The target is UPF0102 protein ENJ55_00280 from a Hyphomicrobiales bacterium, and the sequence used may be only one domain of it. The binder is a minibinder of 87 residues. Every structure and every outcome described here was computed; nothing was tested at the bench.

Target sequence: MKHNKRQIAEKKGRKAENLAVWWFRLQGYRIIARREKTPKGEIDIIAVRGKTLVFVEVKARADFQRGIQAIAPYQIRRIIAAARYWRSTTKNQQNHVYRFDIVLVKPYLLIKHIKNAFDETGRAI

Starting binder sequence: DDDEESLQALLASFLRFVAKEFPLSRSESRKLEELADRLESRPVSDESLEKLLRKVRRSMKAGTSEPRIARKVIEIFEDFFDEEDDD

In its predicted pose, the starting binder sat mainly against a target helix containing Asn18, Leu19, Trp22, Trp23, Arg25, Leu26 and Gln27, and reached across to a neighboring stretch, Tyr108 to Ile111. Two binder helices did most of the work. From helix 1, Leu10, Ser13, Phe14 and Phe17 lay against the target helix, with target Trp22 touching all four. From helix 3, Leu53, Val56, Arg57 and Met60 surrounded target Leu26. The binder's loops added Phe22 against target Leu19 and Leu109, Lys61 against target Trp23, and two salt bridges: Glu5 with target Arg25, and Glu66 with target Lys15.

Each round below tried one or two mutations on the parent sequence, meaning the best design up to that point.

## Round 1: F14M and F17A

Both mutations fell on helix 1. In the parent sequence, Phe14 packed against target Trp22 and Leu26, while Phe17 covered target Asn18, Leu19 and Trp22. Met is flexible and has no ring; Ala is little more than a stub.

Tested against the target, the pair was a predicted regression from the parent sequence, which stayed as it was. The model did not place the new side chains reliably, so no new contacts can be described. Losing two aromatic rings from a greasy surface probably hurt, but this round cannot divide the blame.

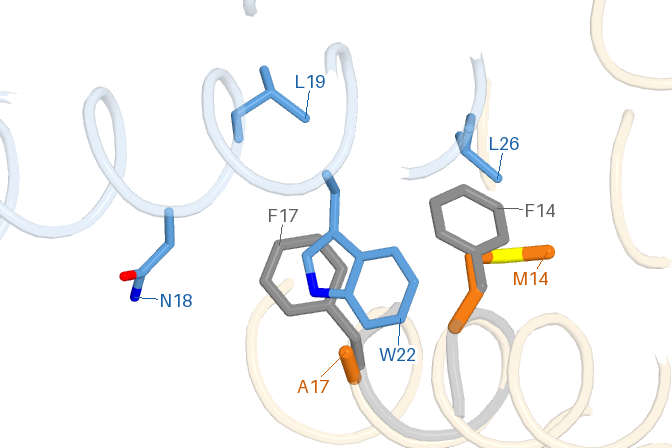
Binder mutations F14M and F17A laid onto the earlier pose, with the old side chains in gray, the new ones in orange and target residues Asn18, Leu19, Trp22 and Leu26 in blue. Only one of the repeated predictions is pictured each time, with dashes for its possible hydrogen bonds; a bond that most other predictions lack is treated as absent in the text.

## Round 2: L10T

Leu10, near the start of helix 1, rested on target Trp22 and Arg25. Thr is smaller and carries a hydroxyl group.

In the L10T variant, the interaction with the target was predicted to be weakened, and the parent sequence was kept. Thr10 still touched both Trp22 and Arg25. Elsewhere, binder Phe22 and Met60 gained contact with target Leu110, and the backbones of binder Thr64 and target Leu110 formed a hydrogen bond, while Val56 lost Leu26 and Glu66 lost Leu109. A likely reason is that Thr offered less nonpolar surface to the Trp, even though the contact survived.

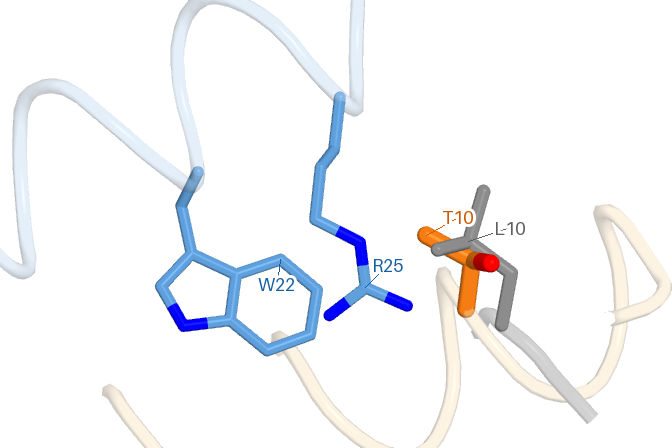
L10T on the binder, beside target residues Trp22 and Arg25.

## Round 3: R57Q

Arg57 on helix 3 did two jobs: its side chain hydrogen-bonded to the backbone of target Leu26 and also packed against that residue. Gln is still polar, but shorter and uncharged.

Checked in silico, R57Q looked like a severe downgrade, so Arg57 remained. The new side chain had no dependable placement. The shorter Gln may have been unable to do both jobs at once, though without a reliable pose that is only an inference.

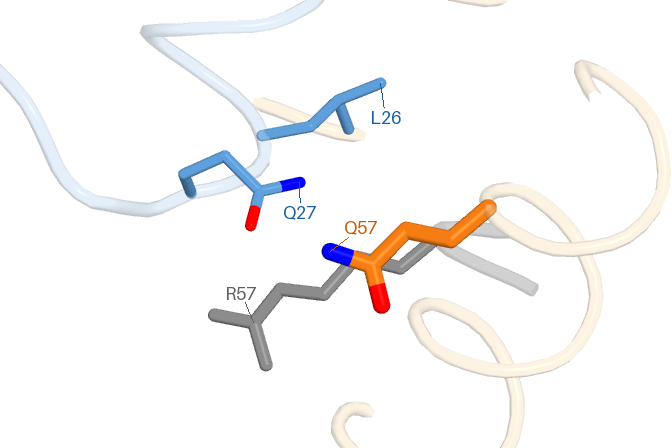
R57Q on the binder, near target residues Leu26 and Gln27.

## Round 4: F14L

This round returned to Phe14 alone, with its contacts to target Trp22 and Leu26. Leu keeps the nonpolar character but gives up the aromatic ring.

With F14L installed, the binder was expected to prove far inferior, and the parent sequence did not change. No trustworthy contacts could be read for Leu14. Since Leu is also greasy, the result suggests that the size or aromaticity of Phe mattered here.

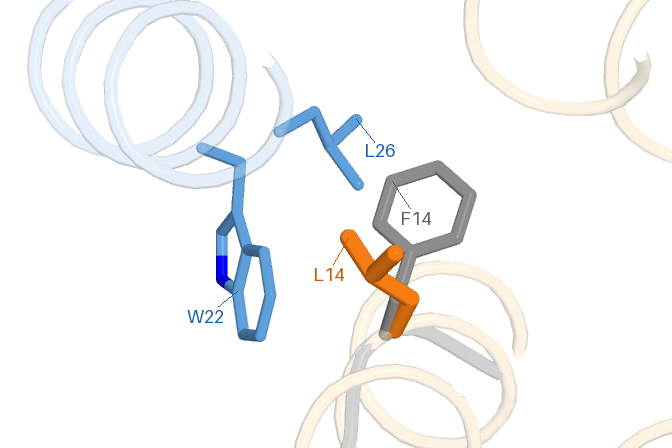
F14L on the binder, laid onto the earlier pose near target residues Trp22 and Leu26.

## Round 5: L10D

Leu10 was changed again, this time to a short, negatively charged residue. The Leu had been touching target Trp22 and Arg25, so Asp would face one aromatic and one positively charged neighbor.

With L10D introduced, the predicted affinity of the binder for the target fell sharply; Leu10 was retained. Asp10 could not be positioned with confidence. The cost of putting a charge beside Trp22 probably outweighed any attraction to Arg25.

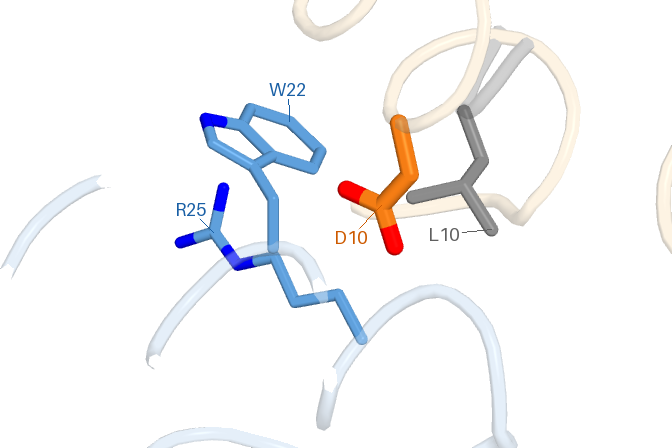
L10D on the binder, near target residues Trp22 and Arg25.

## Round 6: F17I and E66Y

Phe17 packed on target Asn18, Leu19 and Trp22. Far along the chain, loop residue Glu66 made a salt bridge with target Lys15 and lay against target Leu109. The pair swapped an aromatic residue for a branched aliphatic one, and a charged residue for an aromatic one.

Incorporating both was predicted to reduce affinity strongly, and neither was carried forward. The model settled on no clear contacts for Ile17 or Tyr66. One mutation removed a ring and the other a charge, so either could have contributed.

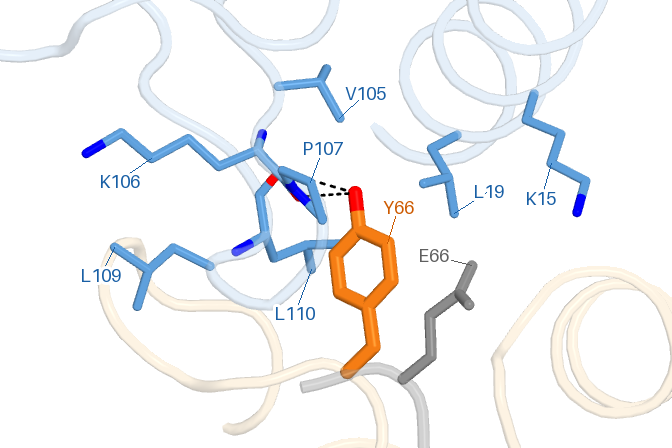
E66Y on the binder, with target residues Lys15, Leu19, Val105, Lys106, Pro107, Leu109 and Leu110.

## Round 7: L10I

Ile has the same number of carbons as Leu, but branches closer to the backbone. This made L10I a gentle test of the position that touched target Trp22 and Arg25.

Set against the target, L10I was a predicted regression from the parent sequence, so Leu10 stayed. Ile10 kept its contact with Arg25 but no longer packed on Trp22. With polarity essentially unchanged, side-chain shape is the likelier explanation.

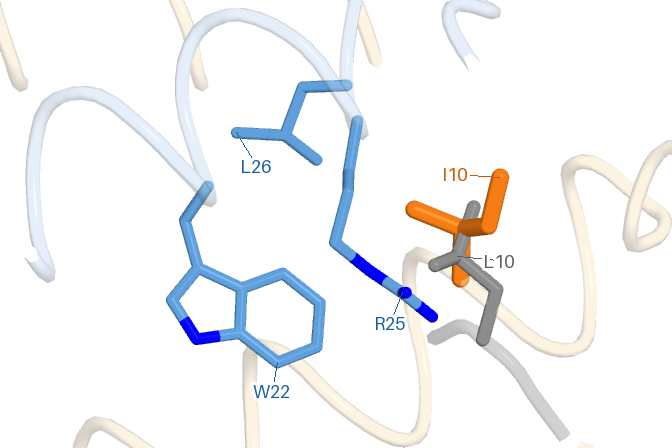
L10I on the binder, near target residues Trp22, Arg25 and Leu26.

## Round 8: L10D and L53I

L10D came back, now joined by a change on helix 3. Leu10 touched target Trp22 and Arg25; Leu53 packed on target Leu26.

In the double variant, the interaction with the target was predicted to be weakened, and the parent sequence held its place. Neither new side chain was placed clearly. Asp10 again put a charge where a greasy residue had been, which fits the decline, but the part played by Ile53 cannot be isolated.

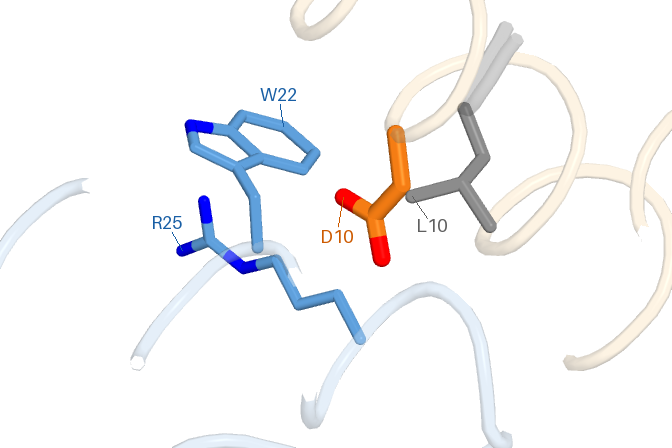
L10D on the binder, from the L10D and L53I pair, near target residues Trp22 and Arg25.

## Round 9: E5Y and T64R

Glu5, in the loop before helix 1, formed a salt bridge with target Arg25. Thr64 made only marginal contact with target Tyr108, Leu109 and Leu110. The mutations replaced an acid with an aromatic residue and a small polar residue with a long, positively charged one.

Checked in silico, the pair looked like a large downgrade, and both original residues were kept. No new contacts were resolved well enough to report. E5Y removed a negative charge facing Arg25, a plausible cost, but T64R may have done harm as well.

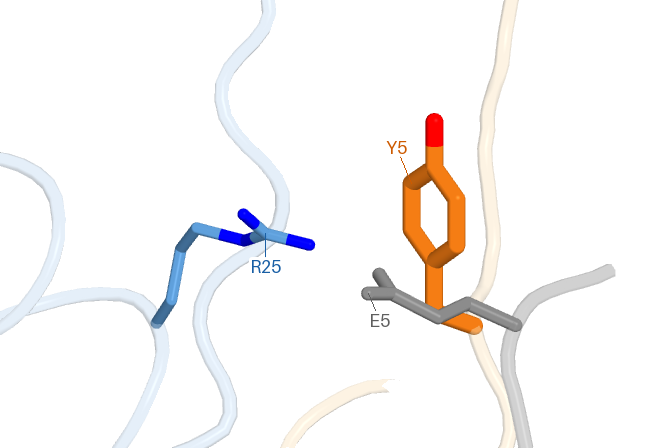
E5Y on the binder, laid onto the earlier pose near target residue Arg25.

## Round 10: L10A and L53W

Here Leu10, against target Trp22 and Arg25, was cut down to Ala, while Leu53, against target Leu26, was enlarged to Trp.

With both installed, the binder was expected to prove much inferior, leaving the parent sequence in place. The positions of Ala10 and Trp53 remained uncertain. Ala would offer Trp22 less surface, and Trp may have been too bulky beside Leu26; the two effects cannot be separated.

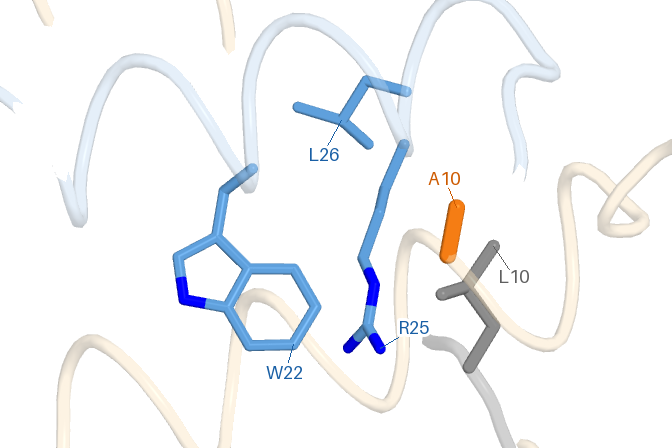
L10A on the binder, from the L10A and L53W pair, near target residues Trp22, Arg25 and Leu26.

## Round 11: F22M

Phe22, in the loop after helix 1, packed on target Leu19 and Leu109. Met is nonpolar too, but flexible and without a ring.

With F22M introduced, the predicted affinity held roughly steady, and Phe22 was kept. The pose shifted: Met22 touched target Tyr108 and Leu109, Leu10 gained Leu26, Val18 gained Leu109, and Pro23 gained Tyr108. In exchange, Val56 lost Leu26 and Glu66 lost both Lys15 and Leu109. Another nonpolar side chain apparently served about as well at this spot.

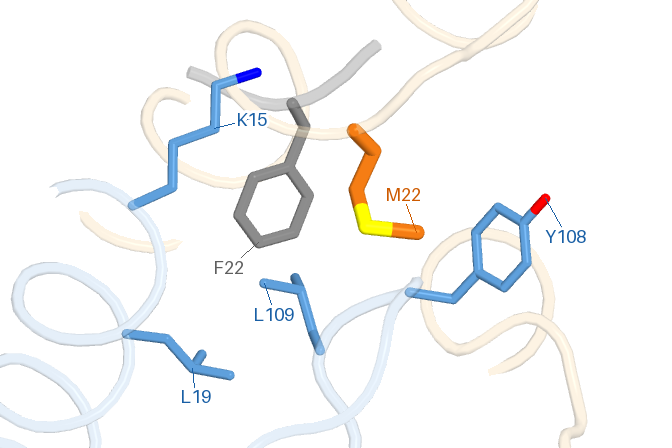
F22M on the binder, near target residues Lys15, Leu19, Tyr108 and Leu109.

## Round 12: L53I and V56F

Leu53 and Val56 are neighbors on helix 3, and both packed on target Leu26. One mutation changed the branching of a side chain; the other added an aromatic ring.

Incorporating the two was predicted to reduce affinity by a wide margin, so both were dropped. Neither replacement had a pose worth interpreting. Crowding by the larger Phe56 is possible, but Ile53 could also have contributed.

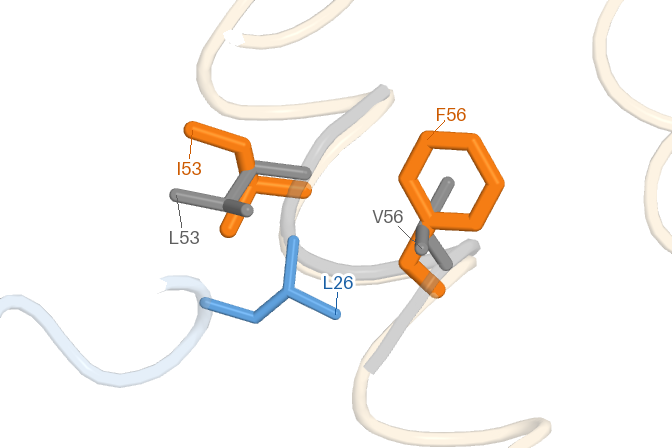
L53I and V56F on the binder, laid onto the earlier pose around target residue Leu26.

## Round 13: E66P

Glu66 was now tested alone. It held the salt bridge with target Lys15 and packed on target Leu109. Pro has no charge and is more rigid.

Against the target, E66P gave no real predicted change from the parent sequence, which kept its Glu. Pro66 packed on Tyr108 and Leu109. The new nonpolar contact may have made up for the missing salt bridge, suggesting that this charge was not essential.

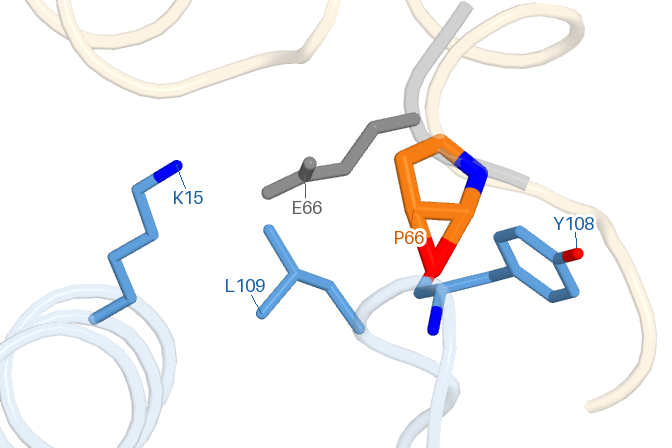
E66P on the binder, near target residues Lys15, Tyr108 and Leu109.

## Round 14: K61Q

Lys61, in the loop after helix 3, packed on target Trp23. Gln is shorter and polar but carries no charge.

In the K61Q variant, the interaction with the target was predicted to be strengthened, and the mutation was carried forward into a new parent sequence. Gln61 still packed on Trp23. The pose shifted, with Leu10 gaining Leu26, Pro23 gaining Tyr108 and Arg57 gaining Trp23, while Val56 lost Leu26 and Glu66 lost both Lys15 and Leu109. Removing a positive charge beside an aromatic residue may have helped, though the shift makes the cause uncertain.

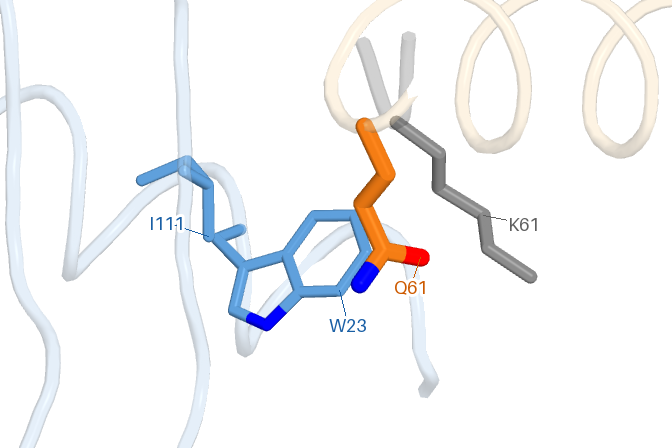
K61Q on the binder, near target residues Trp23 and Ile111.

## Round 15: E4P and S13G

Built on the K61Q parent, this round changed Glu4, which had no steady contact with the target, and Ser13, which packed on target Trp22 from helix 1.

Checked in silico, the pair looked like an upgrade, and both mutations joined K61Q in the parent sequence. Pro4 still had no steady contact, and Gly13 only grazed Trp22. The contacts therefore do not explain the gain, and it cannot be assigned to either mutation.

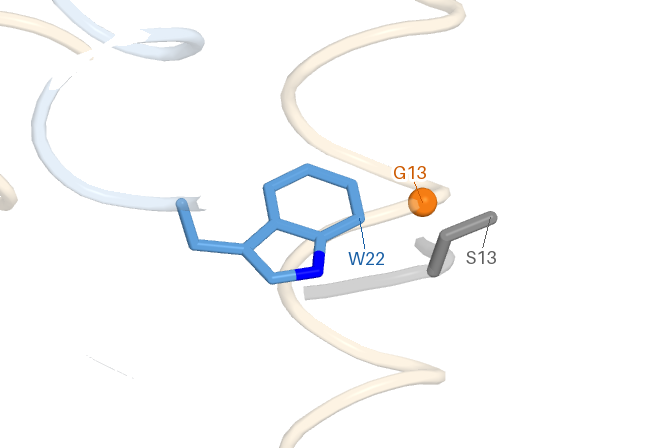
S13G on the binder, from the E4P and S13G pair, near target residue Trp22.

## Round 16: E5M and L10A

Glu5 held its salt bridge with target Arg25, and Leu10 now packed on target Trp22, Arg25 and Leu26. E5M removed the charge; L10A removed most of the side chain.

With both installed, the binder was expected to prove far inferior, and the parent sequence was left alone. Met5 made only faint contact with Trp22 and Arg25, and Ala10 kept only Arg25. The pose shifted: Asp1 formed a salt bridge with target Arg30, Leu11 reached Leu26 and Glu66 regained Lys15, but Phe22 lost Leu19 and Tyr108, and Pro23 lost Tyr108. The lost charge pairing and nonpolar surface both fit the decline, in unknown proportions.

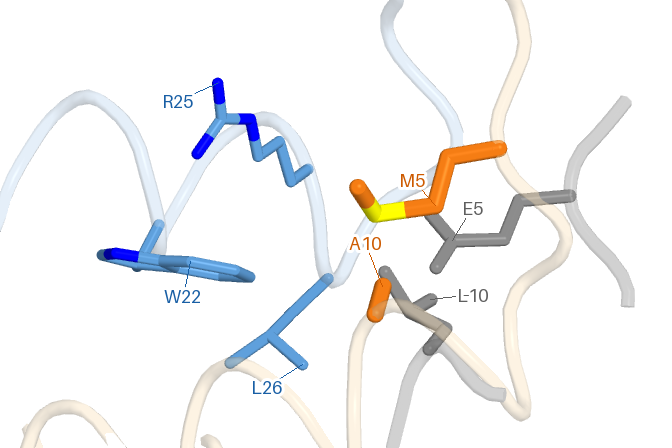
E5M and L10A on the binder, near target residues Trp22, Arg25 and Leu26.

## The final design and what this target wants

The best design carried E4P, S13G and K61Q, and was predicted to bind far better than the starting one.

Final binder sequence: DDDPESLQALLAGFLRFVAKEFPLSRSESRKLEELADRLESRPVSDESLEKLLRKVRRSMQAGTSEPRIARKVIEIFEDFFDEEDDD

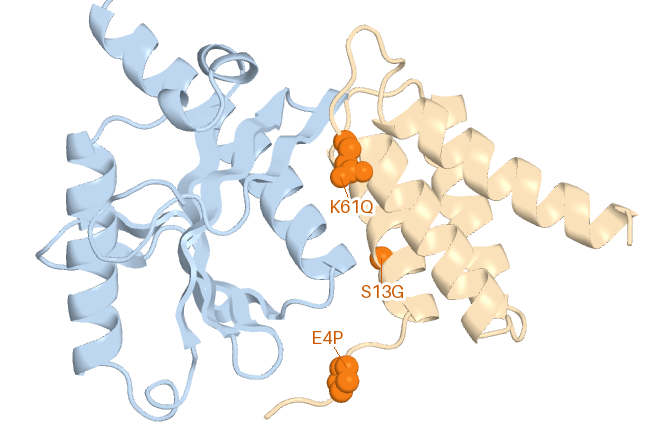
The whole final complex, with the target in pale blue, the binder in pale orange and the side chains changed from the start, at E4P, S13G and K61Q, as orange spheres.

The predictions favor a greasy, well-fitted helix 1 against target Trp22 and Leu26. Position 10 wanted Leu: Thr and Ile were each predicted to be worse alone, Asp far worse, and both pairs containing Ala also did badly. Position 14 wanted Phe, since even Leu brought a large predicted loss. Phe17 is best kept as well, although it was only changed alongside other residues.

On helix 3, position 57 wanted Arg, which reached the backbone of target Leu26 and, in the final pose, also packed on Trp23 and Gln27. Leu53 sat against Leu26, and every pair that altered it fared worse, but its own contribution was never isolated. The same doubt applies to Glu5, whose negative charge matched target Arg25.

The loops were more forgiving. Position 22 accepted Phe or Met, position 66 accepted Glu or Pro, and position 61 favored neutral Gln over Lys beside Trp23. The predictions therefore advise against placing a charge at position 10, trimming the nonpolar side chains of helix 1 that face Trp22, or shortening Arg57. Ser13 is a caution against making that a blanket rule: its contact with Trp22 shrank in a pair that was predicted to improve the design.